The target, a gamma carbonic anhydrase family protein from Planctomycetota: MLFLAHTAVVTGNVTIATGVNIWYGCVVRGDVAPVYLGTNVNLQDGVIVHCDYGFPQVIEPGVVVGHAAVLHGVRVGADTLVGIGAKLLTGTDVGPECVIAAGAVLPPGLVVPPRSVVMGVPGRVVRAATAEEVARTRTLSARYQEMARRYAAGEFPPLTLPGGSR

The starting binder, a 120-residue nanobody: QVQLQESGGGLVQPGGSLRLSCAASGFTYRIKGMYWVRQAPEKGLEWVSTIILRTGGKYYKDSVKGRFTVSRDNAKNTLYLQMNSLKPEDAAQYYCATYVFEGWDASDYRGQGTQVTVSS

The predicted pose of the binder on its target:
């Protein structure tokens, strides 16, 4: 099931796989190069996805992208967690099963090996991700799948102000 | 520091083929991917195709899939674009390009281009 919040903007050449859920205020633009969103990719509120001329961005299956993060690189590998407010700059290539800490800023062209933890500004690999951290990403992905279903079922209706104008 | 030189353009009839080449020189080890863009008169730059060197991934604009093939000869540091079944809308100046990353900077490099003309 595809979930697209009504305030999200997805435009241009964007390929979207099954189970993708895109939350409020997201912007995904496939204009200067295509954007690919893999199975079950989660883009939380306010996430921005764009890329540079010539560098399609591939967000692989199971990736969880925290609120207000910016994805402006070439790849985020499968089952990686991108922390709230992280910024993945031009040309960044993040391997699978990584954890990008909240607020990290990955400098242009950084290549992150699989199962790495990246922290700081400038972002750098500080250690290997643990099996527990990788499992937590999968748990969070499943929780957002369920939350998307509940939103689609109407469990969280928007505020409706009483009365009409006169 | 990275220098790119395109060649192989020319005049071709609709349905014809051309092979573009892009020779890279300078600090080529800094190149992570190479791509083709094109520009028709009075139009903006349009992305055509990319090859990512680390993974070998190849990507194409939808309108050229099945007709264009990007490839690279690592021994010669040369990028190719094989263009088959050319259409009038493919007529453009074709540029080979890349990004080079250094610290917080990303510098793009683009050749002078090679002209593809599809007669009607």
């Amino acid at each position: 099931m595809l979930f697209l919040a009504h305030t999200a903007v997805v435009t241009g050449n964007v390929t979207i796989a099954t189970g993708v859920n895109i939350w409020y205020g997201c912007v995904v633009r496939g204009d200067v190069a295509p954007v690919y969103l893999g199975t079950n990719v989660n883009l939380q509120d306010g996430v921005i996805v764009h890329c540079d001329y010539g560098f399609p961005q591939v967000i692989e299956p199971g990736v969880v992208v925290g609120h207000a993060a910016v994805l402006h690189g070439v790849r985020v590998g499968a089952d990686t967690l991108v922390g709230i407010g992280a910024k993945l700059l031009t040309g960044t290539d993040v391997g699978p099963e990584c954890v990008i800490a909240a607020g990290a800023v990955l400098p242009p062209g950084l290549v992150v090996p699989p199962r790495s933890v990246v922290m700081g500004v400038p972002g750098r690999v500080v250690r290997a991700a643990t099996a527990e951290e990788v499992a937590r990403t999968r748990t969070l992905s499943a929780r957002y799948q369920e939350m998307a279903r509940r939103y689609a079922a109407g469990e969280f209706p928007p505020l409706t102000l009483p009365g009409g104008s006169r | 520091q990275v220098q790119l030189q395109e060649s192989g353009g020319g005049l071709v009839q609709p349905g014809g083929s051309l092979r573009l080449s892009c020779a890279a020189s300078g600090f080529t080890y800094r190149i992570k991917g190479m791509y083709w863009v094109r520009q028709a008169p009075e139009k903006g730059l349009e992305w055509v195709s990319t090859i990512i060197l680390r993974t070998g991934g190849k990507y194409y604009k939808d309108s050229v899939k099945g007709r264009f093939t990007v490839s690279r000869d690592n021994a010669k540091n040369t990028l190719y674009l094989q263009m088959n079944s050319l259409k009038p809308e493919d007529a453009a100046q074709y540029y080979c390009a890349t990004y080079v990353f250094e610290g917080w900077d990303a510098s793009d490099y683009r050749g002078q281009g090679t002209q593809v003309t599809v007669s009607s």

The site consists mostly of loops. The nanobody's framework and all three CDRs meet an aromatic stretch, target D52 to P56. CDR3 also reaches a largely nonpolar patch around target T90, P107 and P108, while CDR2 approaches the charged target residues R75 and D93.

All structures and binding effects here are computed, not measured. Numbering is sequential along each chain, and residues belong to the binder unless assigned to the target. Each round modifies the best design so far and is compared with it. Replacements are dropped unless described as kept.

## Round 1

Predicted binding after Y35F+T50Y+Y59I+D105K is much weaker. Beforehand, Y35 rests on target Y53, G54 and F55, T50 hydrogen-bonds to the target G54 backbone, and Y59 covers target P56 and V58. The variant cannot be placed reliably, so the cause is unresolved.

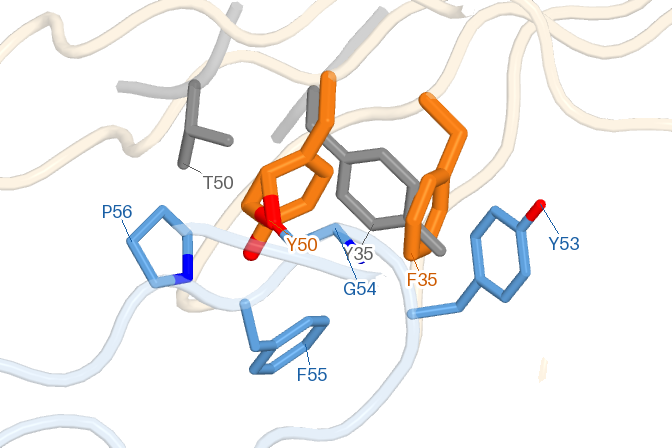
Y35F and T50Y, with old side chains gray, new ones orange, and target Y53 to P56 blue. Only one of the repeated predictions is pictured each time, with dashes for its possible hydrogen bonds; the text goes by what most predictions agree on, which may be fewer bonds.

## Round 2

The Y99K+F101Y variant is predicted to bind more strongly, and both replacements are kept. K99 still touches target D52 and F55, and its positive charge plausibly suits the aspartate. Y101 leaves target F55 but retains target T90, G91, P108 and G109. Elsewhere, K32 and W47 gain hydrogen bonds to target G109 and Y53, respectively.

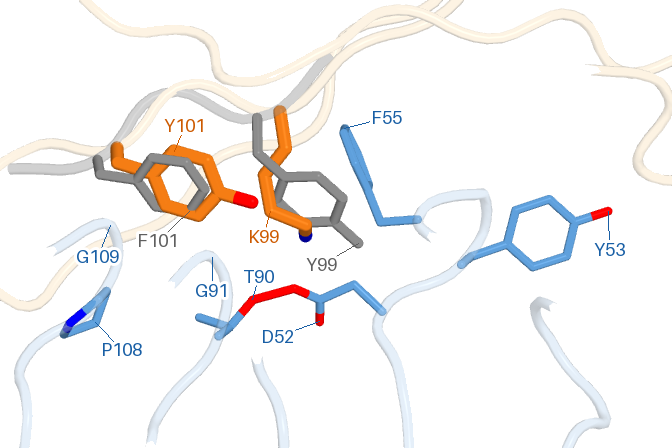
F101Y and Y99K with target D52, F55, T90 and P108.

## Round 3

Following Y59N+G103A+W104Q+A106L, modelled binding is greatly reduced. Two rings disappear: Y59 from target Y36, P56 and V58, and W104 from the nonpolar patch around target P107. Polar substitutes may suit these surfaces poorly, but no dependable structure emerges.

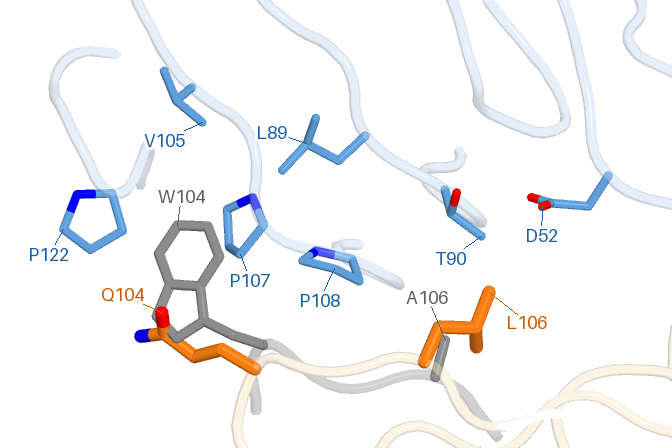
W104Q and A106L with target L89, T90 and P107.

## Round 4

With K32T+Y35R, the complex shows impaired predicted binding. Position 32 moves its hydrogen bond from the backbone of target G109 to that of target G91. R35 bonds to the target Y53 backbone but gives up tyrosine's packing on that residue, possibly a poor exchange.

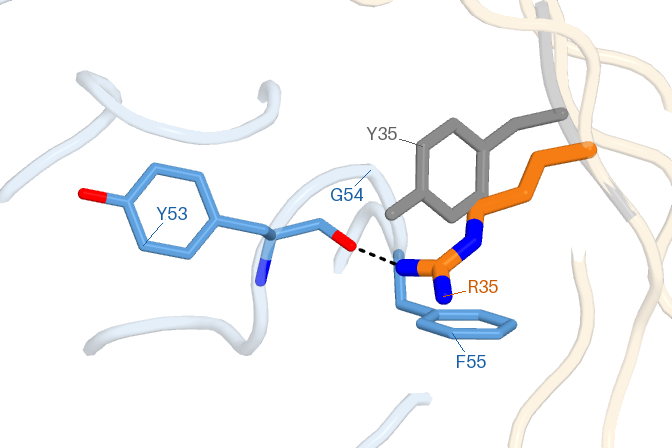
Y35R with target Y53, G54 and F55.

## Round 5

Binding after R54H+W104L is computed to be weaker. The R54 salt bridge to target D93 becomes a histidine hydrogen bond. W104 spans target L89, V105, P107, P108 and P122, whereas leucine only grazes target P107 and P108. Either loss could matter.

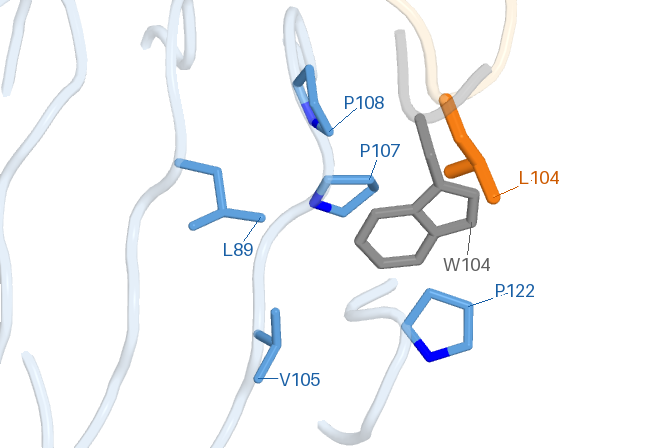
W104L with target L89, V105, P107 and P122.

## Round 6

The G33I+R54N variant is expected to bind far less strongly. I33 adds packing on target F55 and V74, but N54 loses the salt bridge to target D93, and K32 releases target G109. The added nonpolar contact apparently does not compensate.

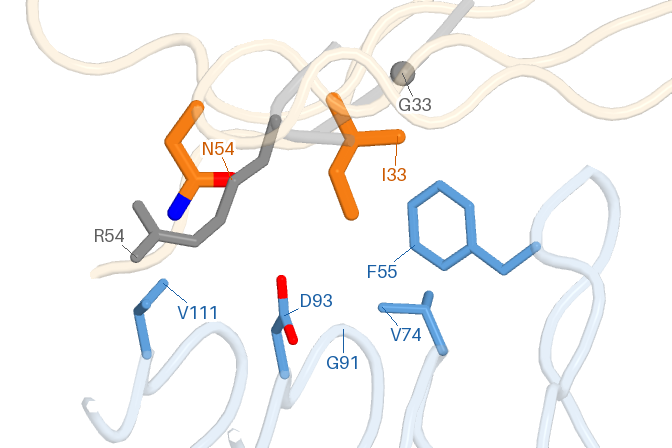
R54N and G33I with target F55, V74 and D93.

## Round 7

Following K32P+I52M+D105G+A106V, predicted binding is enhanced, and all four replacements are kept. P32 gives up lysine's hydrogen bond to target G109, but both P32 and M52 settle against target F55 and V74, a plausible hydrophobic match. G105 and V106 make no lasting contact. Y101 also gains a hydrogen bond to target D52, and no single replacement can take the credit.

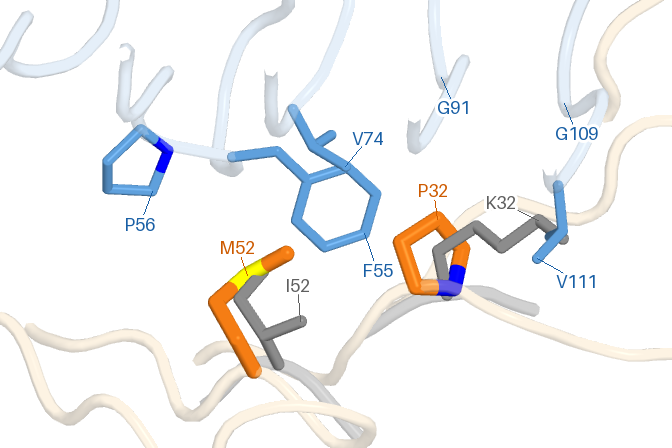
K32P and I52M with target F55, V74 and G109.

## Round 8

With R30S+P32S+T50F+Y101Q, the modelled complex shows impaired binding. F50 lacks the hydroxyl that bonds to target G54, and Q101 trades tyrosine's broad contacts for target P108 alone. S32 leaves target F55. New hydrogen bonds from S32 and Q101 to the target backbone seem insufficient.

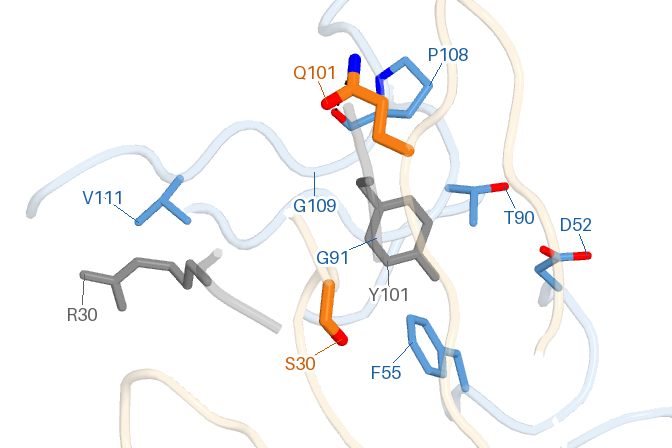
Y101Q and R30S with target D52, P108 and G109.

## Round 9

Predicted binding after R30S+P32K+Y101F+W104F is much weaker. F101 preserves the ring's packing but cannot hydrogen-bond to target D52. K32 abandons target F55 and V74 for target G109, and F104 retains only target P107.

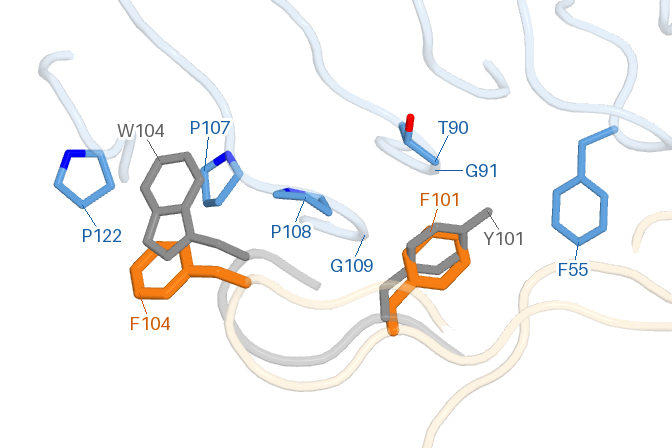
Y101F and W104F with target F55, T90, P107 and P108.

## Round 10

The Y35A+Y101A variant is predicted to bind far less strongly. A35 scarcely reaches the target loop around F55, and A101 keeps only target P108. Methyl groups presumably cannot fill the space left by two rings.

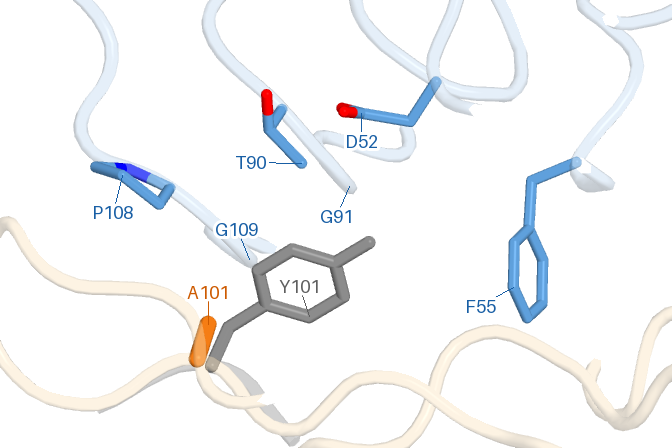
Y101A with target D52, F55 and P108.

## Round 11

Following P32E+Y35A+T55V+G103P, computed binding is sharply reduced. E32 brings a negative charge near target D93, a likely repulsion, and both E32 and A35 lose target F55. V55 adds contact with target D93, while Y101 loses its bond to target D52.

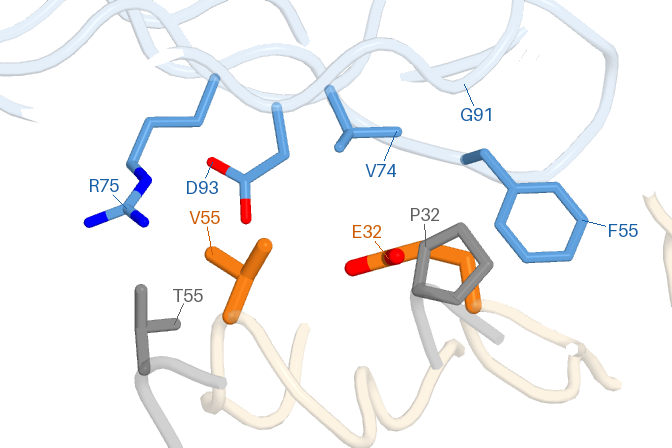
P32E and T55V with target V74, R75 and D93.

## Round 12

With Y35M+G103M, the complex shows impaired predicted binding. M35 keeps tyrosine's partners, and M103 gains target P107. The cost may be indirect, since V37 loses target Y53 and W104 loses target L89 and V105.

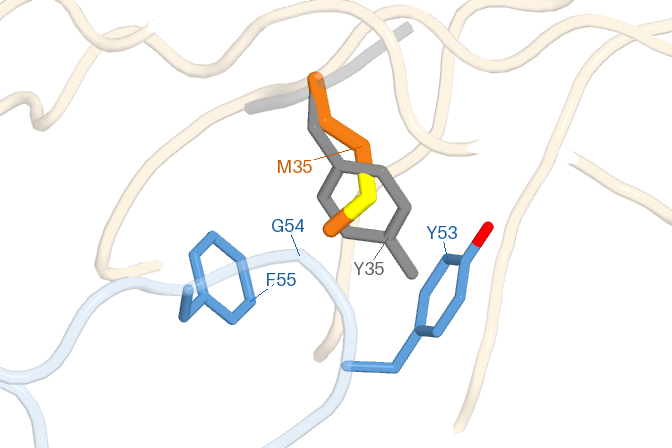
Y35M with target Y53, G54 and F55.

## Round 13

Binding after Y59S+Y101N is modelled as much weaker. S59 loses target Y36 and V58 and merely brushes target P56. N101 bonds to the target P108 backbone but forfeits tyrosine's other partners. Both small polar residues appear to cover too little surface.

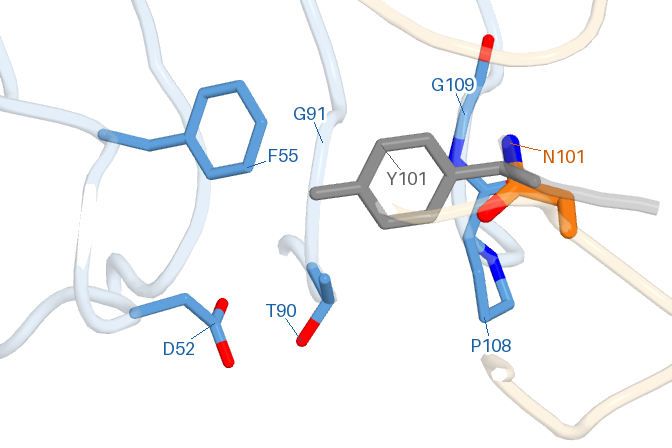
Y101N with target D52, F55 and P108.

## Round 14

The R30W+Y35I+R54W+W104S variant is expected to bind far less strongly. W30 finds new contacts on target G109 and V111. However, I35 loses target Y53, W54 cannot form the salt bridge to target D93, and S104 nearly vacates the nonpolar patch.

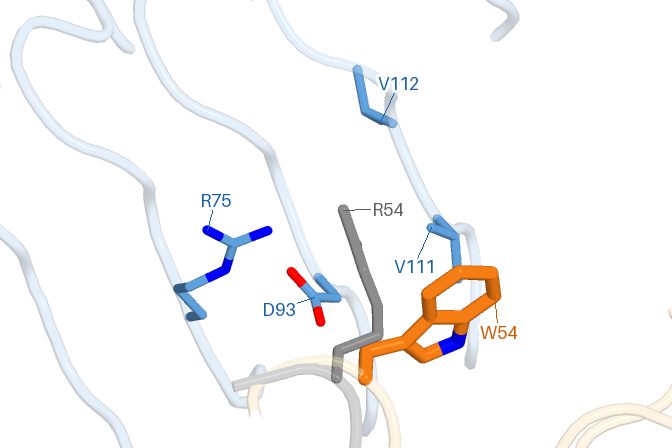
R54W with target R75, D93 and V111.

## Round 15

Following E102D+G105N, predicted binding is reduced. Neither position holds the target before or after, so direct contacts offer no explanation. Y101 loses its bond to target D52 and W104 loses target P122, perhaps through a change in CDR3 shape.

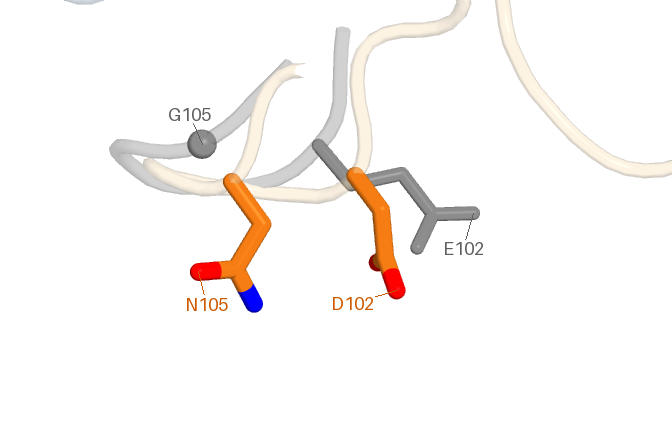
G105N and E102D, with no target residue near enough to draw.

## Round 16

With G33W+Y59K+K99N+G105Y, the complex shows severely impaired binding in the prediction. The replacements remove the ring on target Y36, P56 and V58 and the charge beside target D52, and add bulk at two glycines. The new arrangement is too uncertain to interpret.

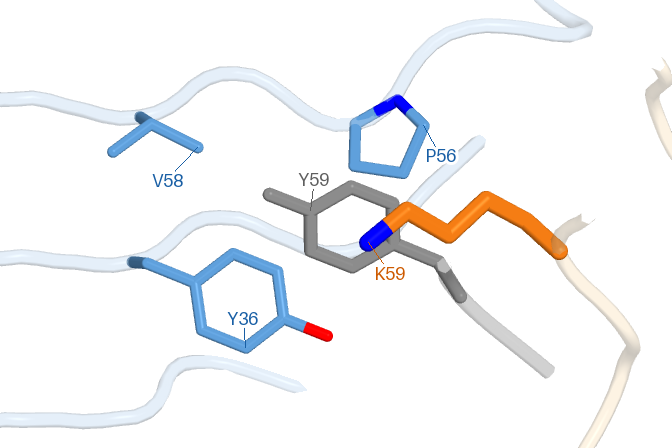
Y59K with target Y36, P56 and V58.

## Round 17

Predicted binding after T55Y+W104V is about the same, and the pair is not kept. Y55 touches target R75 as threonine does, while V104 loses nearly all of tryptophan's packing. The contacts do not explain this tolerance: either W104 matters less than its footprint suggests, or Y55 compensates.

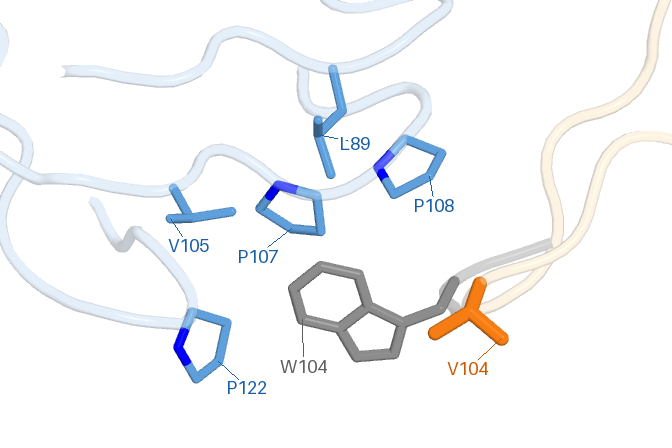
W104V with target L89, V105, P107 and P108.

## Round 18

The R54N+Y101Q variant is computed to bind far less strongly. N54 loses the salt bridge to target D93, and Q101 again holds only target P108, so two polar links to target aspartates vanish together. P32 also slips off target F55 and V74.

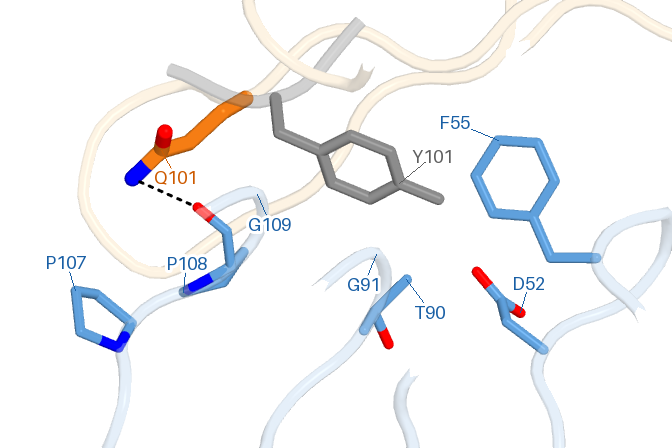
Y101Q with target D52, F55, T90 and P108.

## The resulting design

The best design overall comes from round 7, carries K32P+I52M+Y99K+F101Y+D105G+A106V, and is predicted to bind far better than the start, with a confidently modelled interface.

Its sequence: QVQLQESGGGLVQPGGSLRLSCAASGFTYRIPGMYWVRQAPEKGLEWVSTIMLRTGGKYYKDSVKGRFTVSRDNAKNTLYLQMNSLKPEDAAQYYCATKVYEGWGVSDYRGQGTQVTVSS

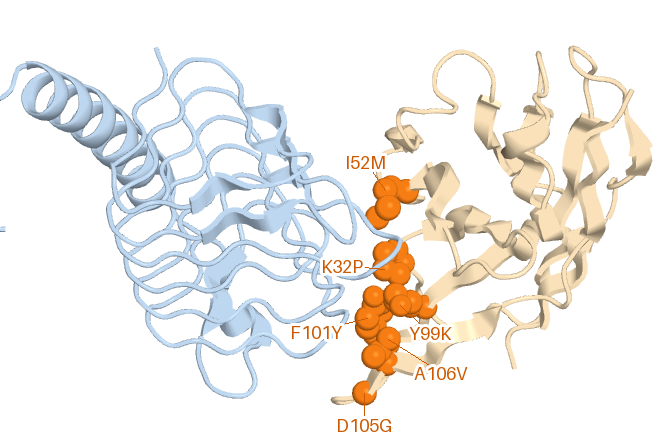
The final complex, with the target pale blue, the binder pale orange and the changed side chains as orange spheres.

The predictions favor a binder that surrounds target F55 with nonpolar surface and offers partners to target D52 and D93. Because replacements always come in groups, preferences at single positions remain inferences. P32 and M52 suit target F55 and V74. Tyrosine is favored at 35 for target Y53 to F55, at 59 for target Y36, P56 and V58, and at 101, where it packs broadly and bonds to target D52. Positive side chains at 54 and 99 complement the aspartates, the small T50 bonds to the target backbone, and framework V37 and W47 hold target Y53. W104 covers the patch around target P107, although valine is tolerated there alongside T55Y.

The predictions disfavor shrinking the three tyrosines, removing the charge at 54, placing an acid at 32, and adding bulk at 33 or 50. They also favor caution with CDR3 residues that never hold the target, and preserving the central contacts over adding new ones at the edge.